# Nanobody changes against a bacterial TfoX N-terminal domain-containing protein

An acidic protein surface poses a chemical problem: its carboxylates are well solvated, and a binder that buries them must replace the water they lose. Here the surface is a largely helical patch on a bacterial TfoX N-terminal domain-containing protein, and the binder is a nanobody. All structures are computer models, and effects on binding are predicted by scoring them, not measured.

Target sequence: MASDQSFVQYVCDQMQSAGDVSFRKMFGEYALYHADKVVALVCDNQLYLKPTAAGRTILETPREAPPYPGAKPHFMVTELIDDADALAELVAATGRELPEPKPRKPRKRRS

Starting nanobody: QVQLVETGGGLVQAGGSLRLSCAASGRTSSIYRMAWFRQAPGTEREFVALISVTGFERYADSVKGRFVISRDNDKNMAYLQMNSLKSEDTAIYYCGAILWESLGKRRSRDDYDYWGQGTQVTVSS

Folding the sequences together gives this model.
Amino acid sequence: MASDQSFVQYVCDQMQSAGDVSFRKMFGEYALYHADKVVALVCDNQLYLKPTAAGRTILETPREAPPYPGAKPHFMVTELIDDADALAELVAATGRELPEPKPRKPRKRRS
Amino acid sequence: QVQLVETGGGLVQAGGSLRLSCAASGRTSSIYRMAWFRQAPGTEREFVALISVTGFERYADSVKGRFVISRDNDKNMAYLQMNSLKSEDTAIYYCGAILWESLGKRRSRDDYDYWGQGTQVTVSS
């Protein structure tokens, strides 16, 4: 089942005080970005946060599940979505622990 | 239960500085977030700044760059350093706290579990 853009927009609005928040649609699901890092996915109208030690501290005993078959387990975020300051803190803390993305260099294909 | 007591208010000239303190007592290990709000006569209470136990901070646009919030978890204290004070900063300043058990259960961004009695800050021109 895909995710509704209206739900994704609501989630992103709740994160806005973390700064630099955006999303990208990927095959009917969404990747959520903070500071140029993918911090979460929205799959089947459920927020899946990339696991970090800081996230585990804030969420305490979060449920963990793959957002789709074959994916790594993520923290399932539910009730906290409605607490915008806590959600923004969670996103900012997650982003600080995730590795910086490497710039992608264009490569010329050999033919 | 948690009690919050604000100190450090007073009269100060415009352009001056004050440092407010909020002392927490009781179940202080349960405190997740501390914040400062203010209310001038005839206005609604407004958010000033917050700080969580992890060090996450947020400021109202009207005070950003002038006010600095901090906390000392060992002393169960939150502080508000107020610099470059203006007459429009005149208000009663309230300390608020949110407990860990309240995360995700609140309806309003400004709905805090505990409040202090407030301390008056008056900025004269």

Numbering is sequential along each chain, not by an antibody scheme. Every change is made in the nanobody, and each mutant is built on and compared with the incumbent, the best design so far.

## Mutant 1

The changes are arginine 33 to phenylalanine, arginine 106 to isoleucine and arginine 109 to histidine. Arg33 and Arg109 form salt bridges with target Asp83 and Asp85, respectively, while Arg106 grazes Asp82 and Asp83. Binding is predicted to weaken greatly. No reliable pose emerges, plausibly because so much positive charge is withdrawn from an acidic site.

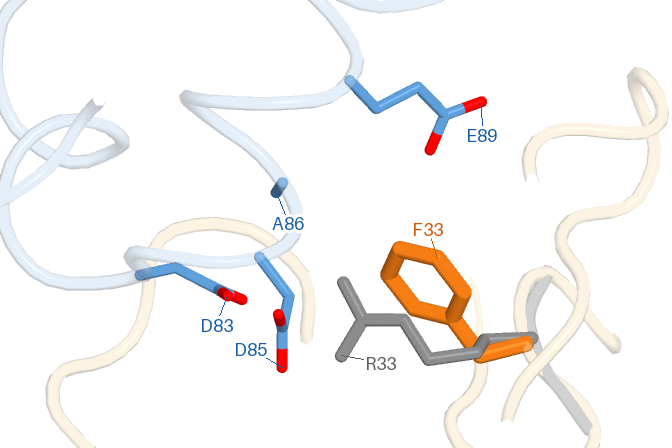
Arginine 33 to phenylalanine near target Asp83 and Asp85, overlaid on the incumbent's pose, with the old side chain gray, the new orange and target residues blue. Throughout, dashed lines are the polar contacts of just the one model drawn; the text follows the consensus of the predictions, so the two can differ.

## Mutant 2

This mutant takes arginine 33 to tyrosine and arginine 58 to lysine; the arginines pair with target Asp83 and Asp85, respectively. It is predicted to weaken binding sharply, and its placement is uncertain. Tyrosine lacks the charge and lysine the forked guanidinium group, so either could be responsible.

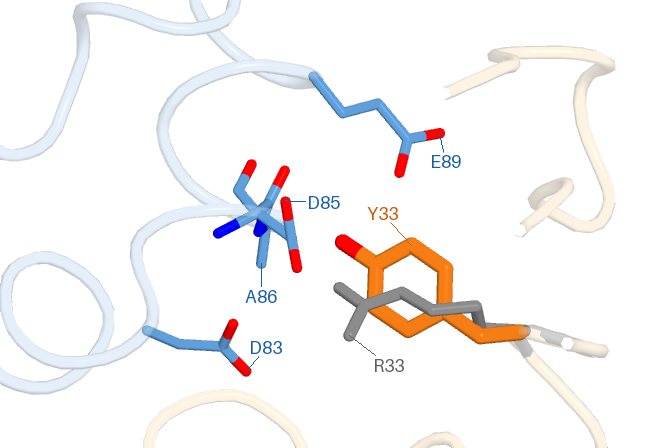
Arginine 33 to tyrosine near target Asp83 and Asp85, overlaid on the incumbent's pose.

## Mutant 3

Changing glutamate 101 to aspartate shortens a CDR3 residue with no stable target contact. Predicted binding is essentially unchanged. The aspartate also makes no lasting contact, which probably explains the indifference.

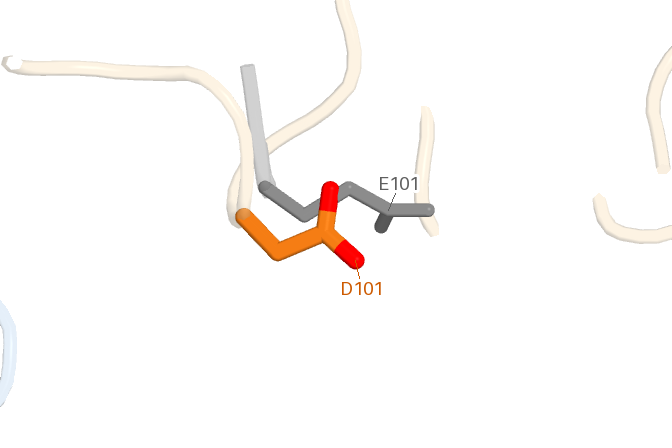
Glutamate 101 to aspartate, with no target residue close enough to draw.

## Mutant 4

CDR2 receives serine 52 to asparagine, threonine 54 to leucine and phenylalanine 56 to isoleucine. Ser52 and Thr54 hydrogen-bond to target Glu89, and Phe56 lies against Ala88, Glu89 and Ala92. A large loss of binding is predicted, with no dependable pose. Removing hydroxyls and a flat ring together may leave Glu89 poorly accommodated.

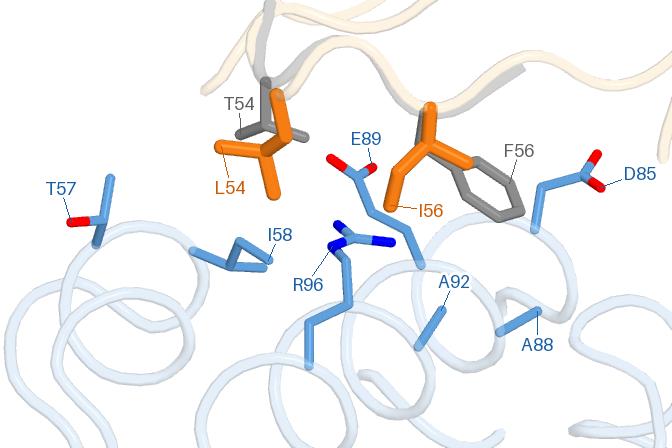
Phenylalanine 56 to isoleucine and threonine 54 to leucine near target Ala88, Glu89 and Ala92, overlaid on the incumbent's pose.

## Mutant 5

The change is arginine 106 to phenylalanine, at a residue that only brushes target Asp82 and Asp83. Predicted binding holds about level. The ring just reaches Asp82, suggesting a peripheral position and pointing to the other arginines in mutant 1.

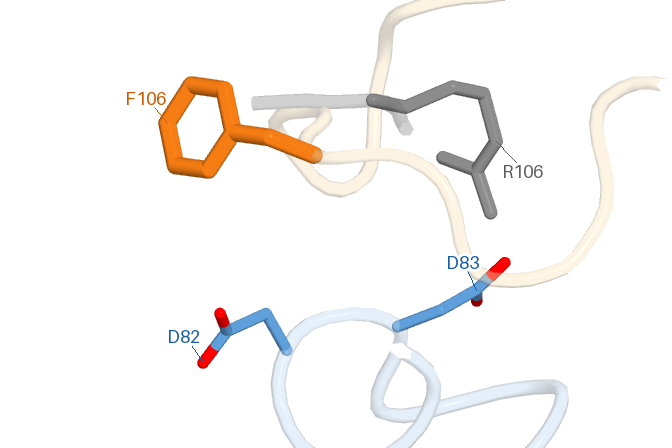
Arginine 106 to phenylalanine beside target Asp82 and Asp83.

## Mutant 6

This mutant combines tyrosine 32 to methionine, arginine 58 to glycine and glycine 104 to serine. On the target, Tyr32 lies against and hydrogen-bonds to Glu89, Arg58 pairs with Asp85, and Gly104 skims Glu79, Leu80 and Asp83. Together the changes are predicted to weaken binding severely. The complex is not modelled reliably, perhaps because Glu89 and Asp85 both lose partners.

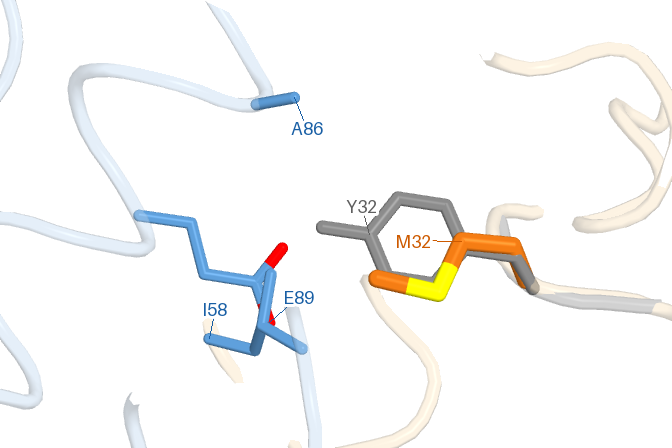
Tyrosine 32 to methionine near target Ile58, Ala86 and Glu89, overlaid on the incumbent's pose.

## Mutant 7

The same positions, with the same original contacts, receive tyrosine 32 to aspartate, arginine 58 to glutamine and glycine 104 to arginine. Much weaker binding is predicted, without a trustworthy pose. Aspartate could repel target Glu89, and neutral glutamine cannot form a salt bridge.

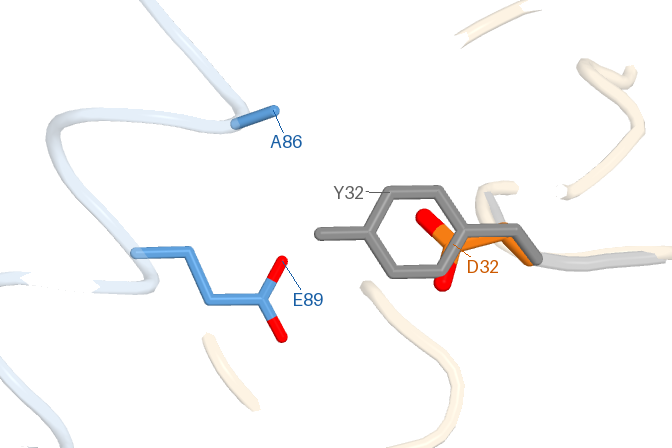
Tyrosine 32 to aspartate near target Ala86 and Glu89, overlaid on the incumbent's pose.

## Mutant 8

The changes are arginine 33 to histidine, phenylalanine 56 to arginine and leucine 103 to histidine. Arg33 pairs with target Asp83, Phe56 covers Ala88, Glu89 and Ala92, and Leu103 lightly touches Leu80, Asp83 and Ala86. Predicted binding falls steeply, and no convincing pose results. An arginine elsewhere apparently cannot make up for the altered contacts.

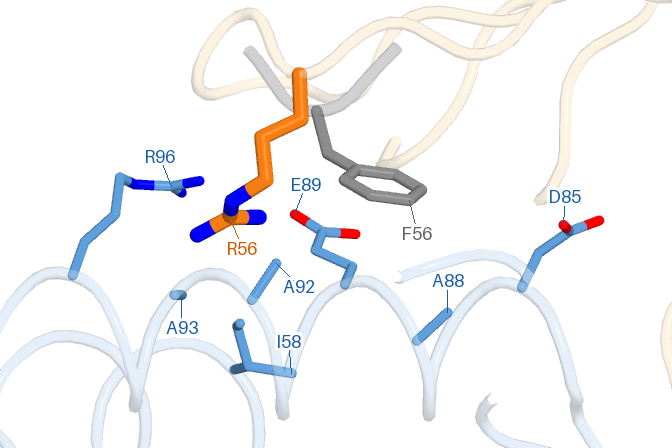
Phenylalanine 56 to arginine near target Ala88, Glu89 and Ala92, overlaid on the incumbent's pose.

## Mutant 9

This mutant carries valine 53 to aspartate, tryptophan 100 to arginine and serine 108 to proline. Only Trp100 makes steady contact, against target Ile58. The combination is predicted to strengthen binding and becomes the incumbent.

Arg100 hydrogen-bonds to the backbone of target Ile58 and lies against Glu60, while Tyr32 gains contact with Ala86. Pro108 makes no steady contact, and Asp53 puts a like charge near Glu89. Arg100 seems the likeliest contributor, although it is not isolated.

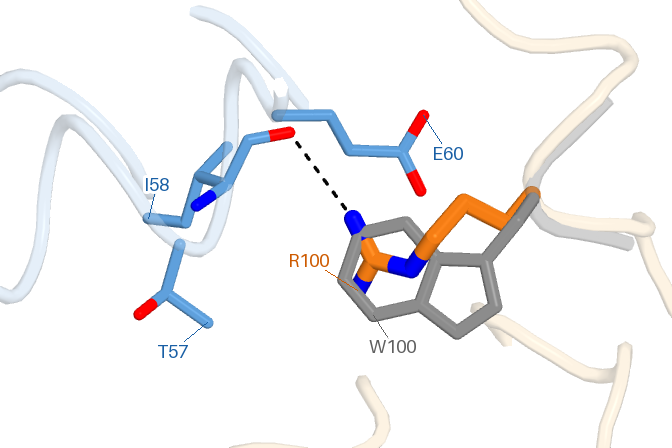
Tryptophan 100 to arginine beside target Thr57, Ile58 and Glu60.

## Mutant 10

Next come phenylalanine 56 to histidine and glycine 104 to methionine. Phe56 rests on target Ala88 and Glu89, and Gly104 grazes Glu79 and Leu80. Little difference in binding is predicted, and the incumbent stays.

The pose shifts: His56 retains Glu89, Met104 meets target Leu59, and Arg58 and Leu103 settle against Asp85 and Leu80, respectively. This packing may offset the loss of Arg109's salt bridge to Asp85.

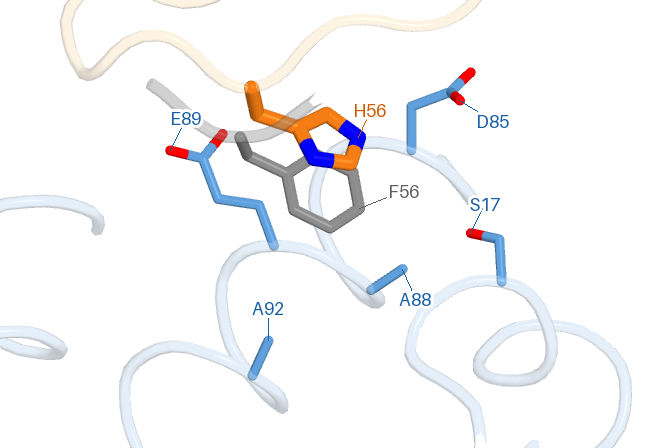
Phenylalanine 56 to histidine near target Ala88 and Glu89.

## Mutant 11

The changes are glycine 55 to aspartate, arginine 100 to lysine and glycine 104 to serine. Gly55 has no steady contact, Arg100 engages the target's Ile58 backbone and Glu60, and Gly104 skirts Glu79 and Leu80. These are predicted to weaken binding greatly, leaving the pose uncertain. Added negative charge, lost guanidinium bonding or restricted backbone freedom could each contribute.

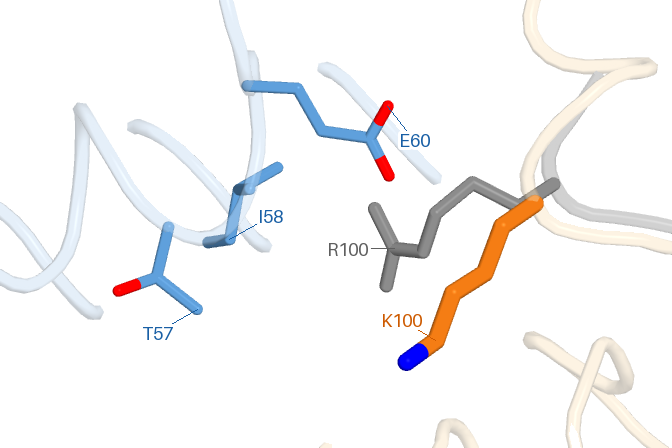
Arginine 100 to lysine beside target Thr57, Ile58 and Glu60.

## Mutant 12

This mutant pairs serine 52 to glycine with glutamate 101 to aspartate. Ser52 hydrogen-bonds to target Glu89; Glu101 has no stable contact. Stronger binding is predicted, and both changes enter the incumbent.

Gly52 scarcely touches Glu89, but the backbone of Asp53 now hydrogen-bonds to it. Thr54 gains target Ile58 and Arg33 gains Asp85, while Tyr32 loses Ala86. Asp101 remains uninvolved and made little difference in mutant 3, so glycine probably helps by letting CDR2 approach more closely.

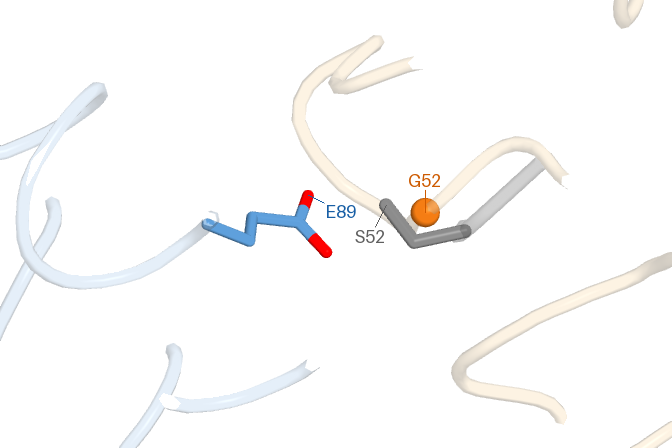
Serine 52 to glycine beside target Glu89.

## Mutant 13

The sole change is tyrosine 32 to glycine. Tyr32 lies against target Ile58 and Glu89 and hydrogen-bonds to the latter. The mutant is predicted to bind far more weakly and cannot be placed reliably. Glycine, like the methionine and aspartate tried earlier, lacks the hydroxyl-bearing ring that seems to anchor CDR1.

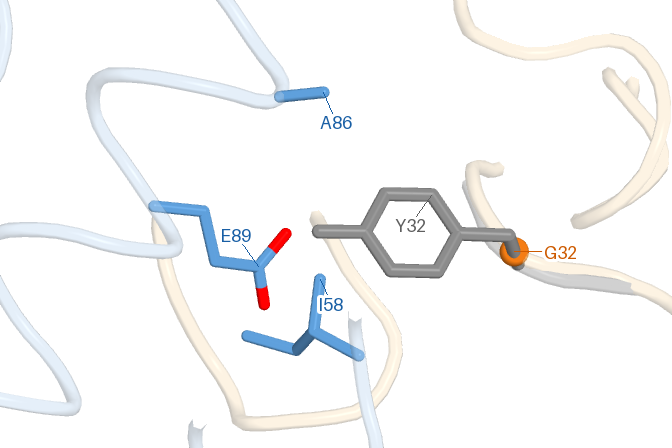
Tyrosine 32 to glycine near target Ile58, Ala86 and Glu89, overlaid on the incumbent's pose.

## Mutant 14

The changes are leucine 50 to asparagine, phenylalanine 56 to histidine and arginine 109 to asparagine. Leu50 rests on target Asp85, Arg109 pairs with it, and Phe56 spans Ser17, Ala18, Ala88 and Glu89. Predicted binding drops sharply.

Asn50 hydrogen-bonds to Asp85 and His56 to Ser17, but Asn109 loses contact, and Arg33 trades its Asp83 salt bridge for one with Glu89. The new bonds apparently do not repay the disrupted pairing with the aspartates.

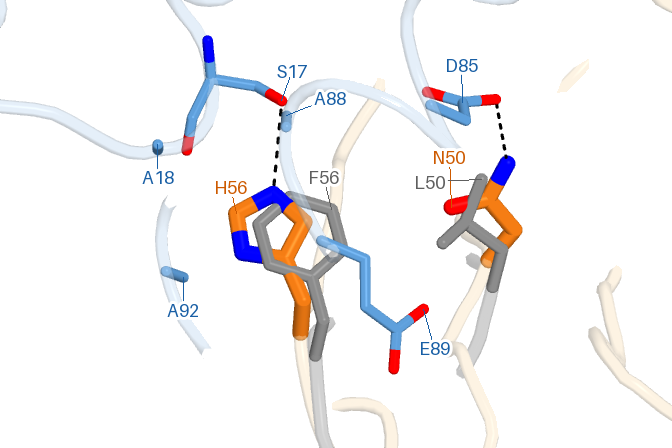
Phenylalanine 56 to histidine and leucine 50 to asparagine near target Ser17, Asp85 and Glu89.

## Mutant 15

Changing aspartate 53 to valine restores the starting residue at a position whose backbone hydrogen-bonds to target Glu89. This is predicted to strengthen binding, and the mutant becomes the incumbent. Val53 keeps that bond, and Arg100 regains its bond to the target's Ile58 backbone. Relief of repulsion with Glu89 is the likely reason, suggesting that mutant 9 improved despite its aspartate.

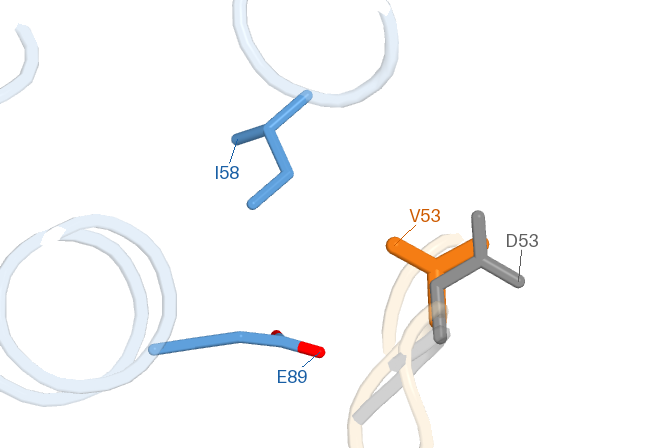
Aspartate 53 to valine near target Ile58 and Glu89.

## Mutant 16

The change is glycine 52 to threonine, where glycine makes only glancing contact with target Glu89. Binding is predicted to weaken greatly. Thr52 touches and hydrogen-bonds to Glu89, but the backbones of Val53 and Thr54 lose their bonds to it, and Thr54 leaves target Ile58. A side chain here probably holds the loop away, as serine may have done.

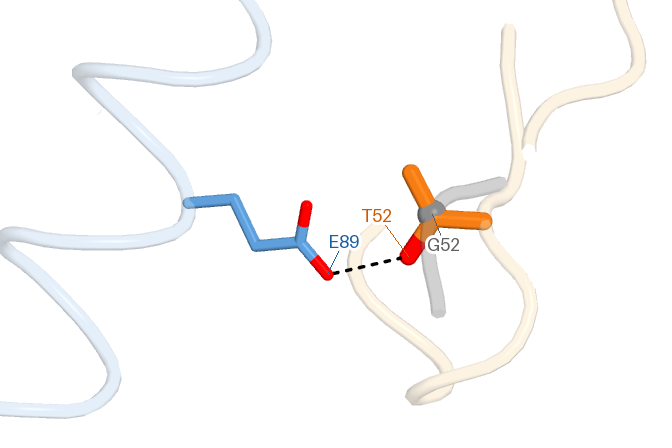
Glycine 52 to threonine beside target Glu89.

## Mutant 17

Here the change is arginine 58 to methionine, at a residue salt-bridged to target Asp85. The prediction is a large weakening of binding. Met58 lies against target Ser17 and Asp85, while Phe56 loses Ser17. Packing seems a poor substitute for guanidinium pairing, consistent with the lysine, glycine and glutamine mutants.

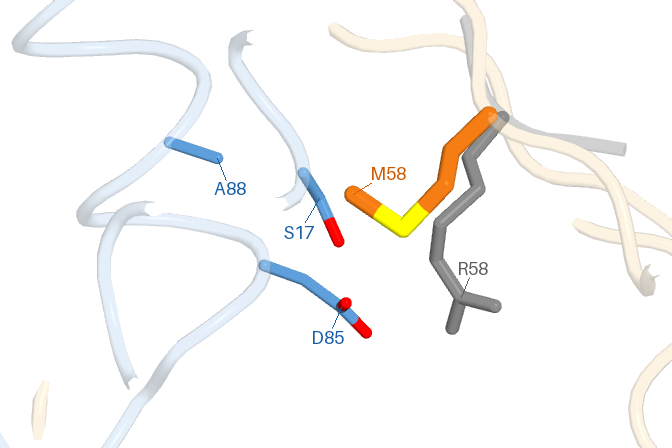
Arginine 58 to methionine near target Ser17, Asp85 and Ala88.

## What the target asks of a binder

Mutant 15 is the best design, with a confidently modelled interface and predicted binding far stronger than at the start. It carries serine 52 to glycine, tryptophan 100 to arginine, glutamate 101 to aspartate and serine 108 to proline.

Final nanobody: QVQLVETGGGLVQAGGSLRLSCAASGRTSSIYRMAWFRQAPGTEREFVALIGVTGFERYADSVKGRFVISRDNDKNMAYLQMNSLKSEDTAIYYCGAILRDSLGKRRPRDDYDYWGQGTQVTVSS

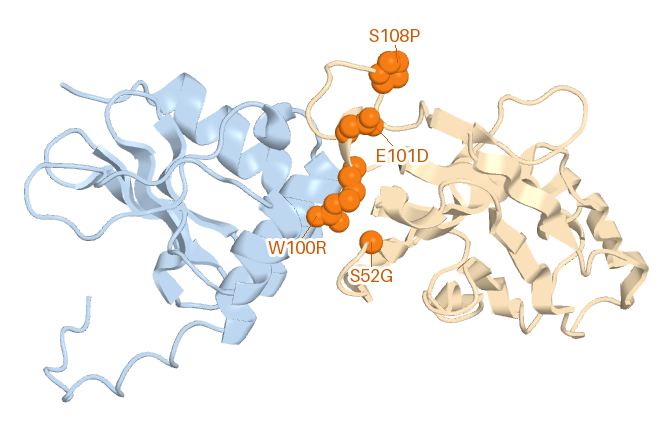
The final complex, target pale blue and nanobody pale orange, with side chains that differ from the start as orange spheres.

The predictions favor arginines facing the target's acids: Arg33 at Asp83, Arg58 and Arg109 at Asp85, and Arg100 at Glu60 and the backbone of Thr57 and Ile58. Of these, only Arg58 is tested alone. Arg106 reaches Asp82 in the final model but appeared replaceable earlier.

Around target Glu89, they favor the ring and hydroxyl of Tyr32, glycine at position 52 and an uncharged residue at 53, with hydrogen bonds from Thr54 and the CDR2 backbone. Phe56 covers the neighboring alanines, while Leu50 and Leu103 add packing against target Asp85 and Leu80.

They disfavor negative charge beside Glu89, removal of the tyrosine or central arginines, and added bulk at position 52, even when it brings a hydrogen bond of its own.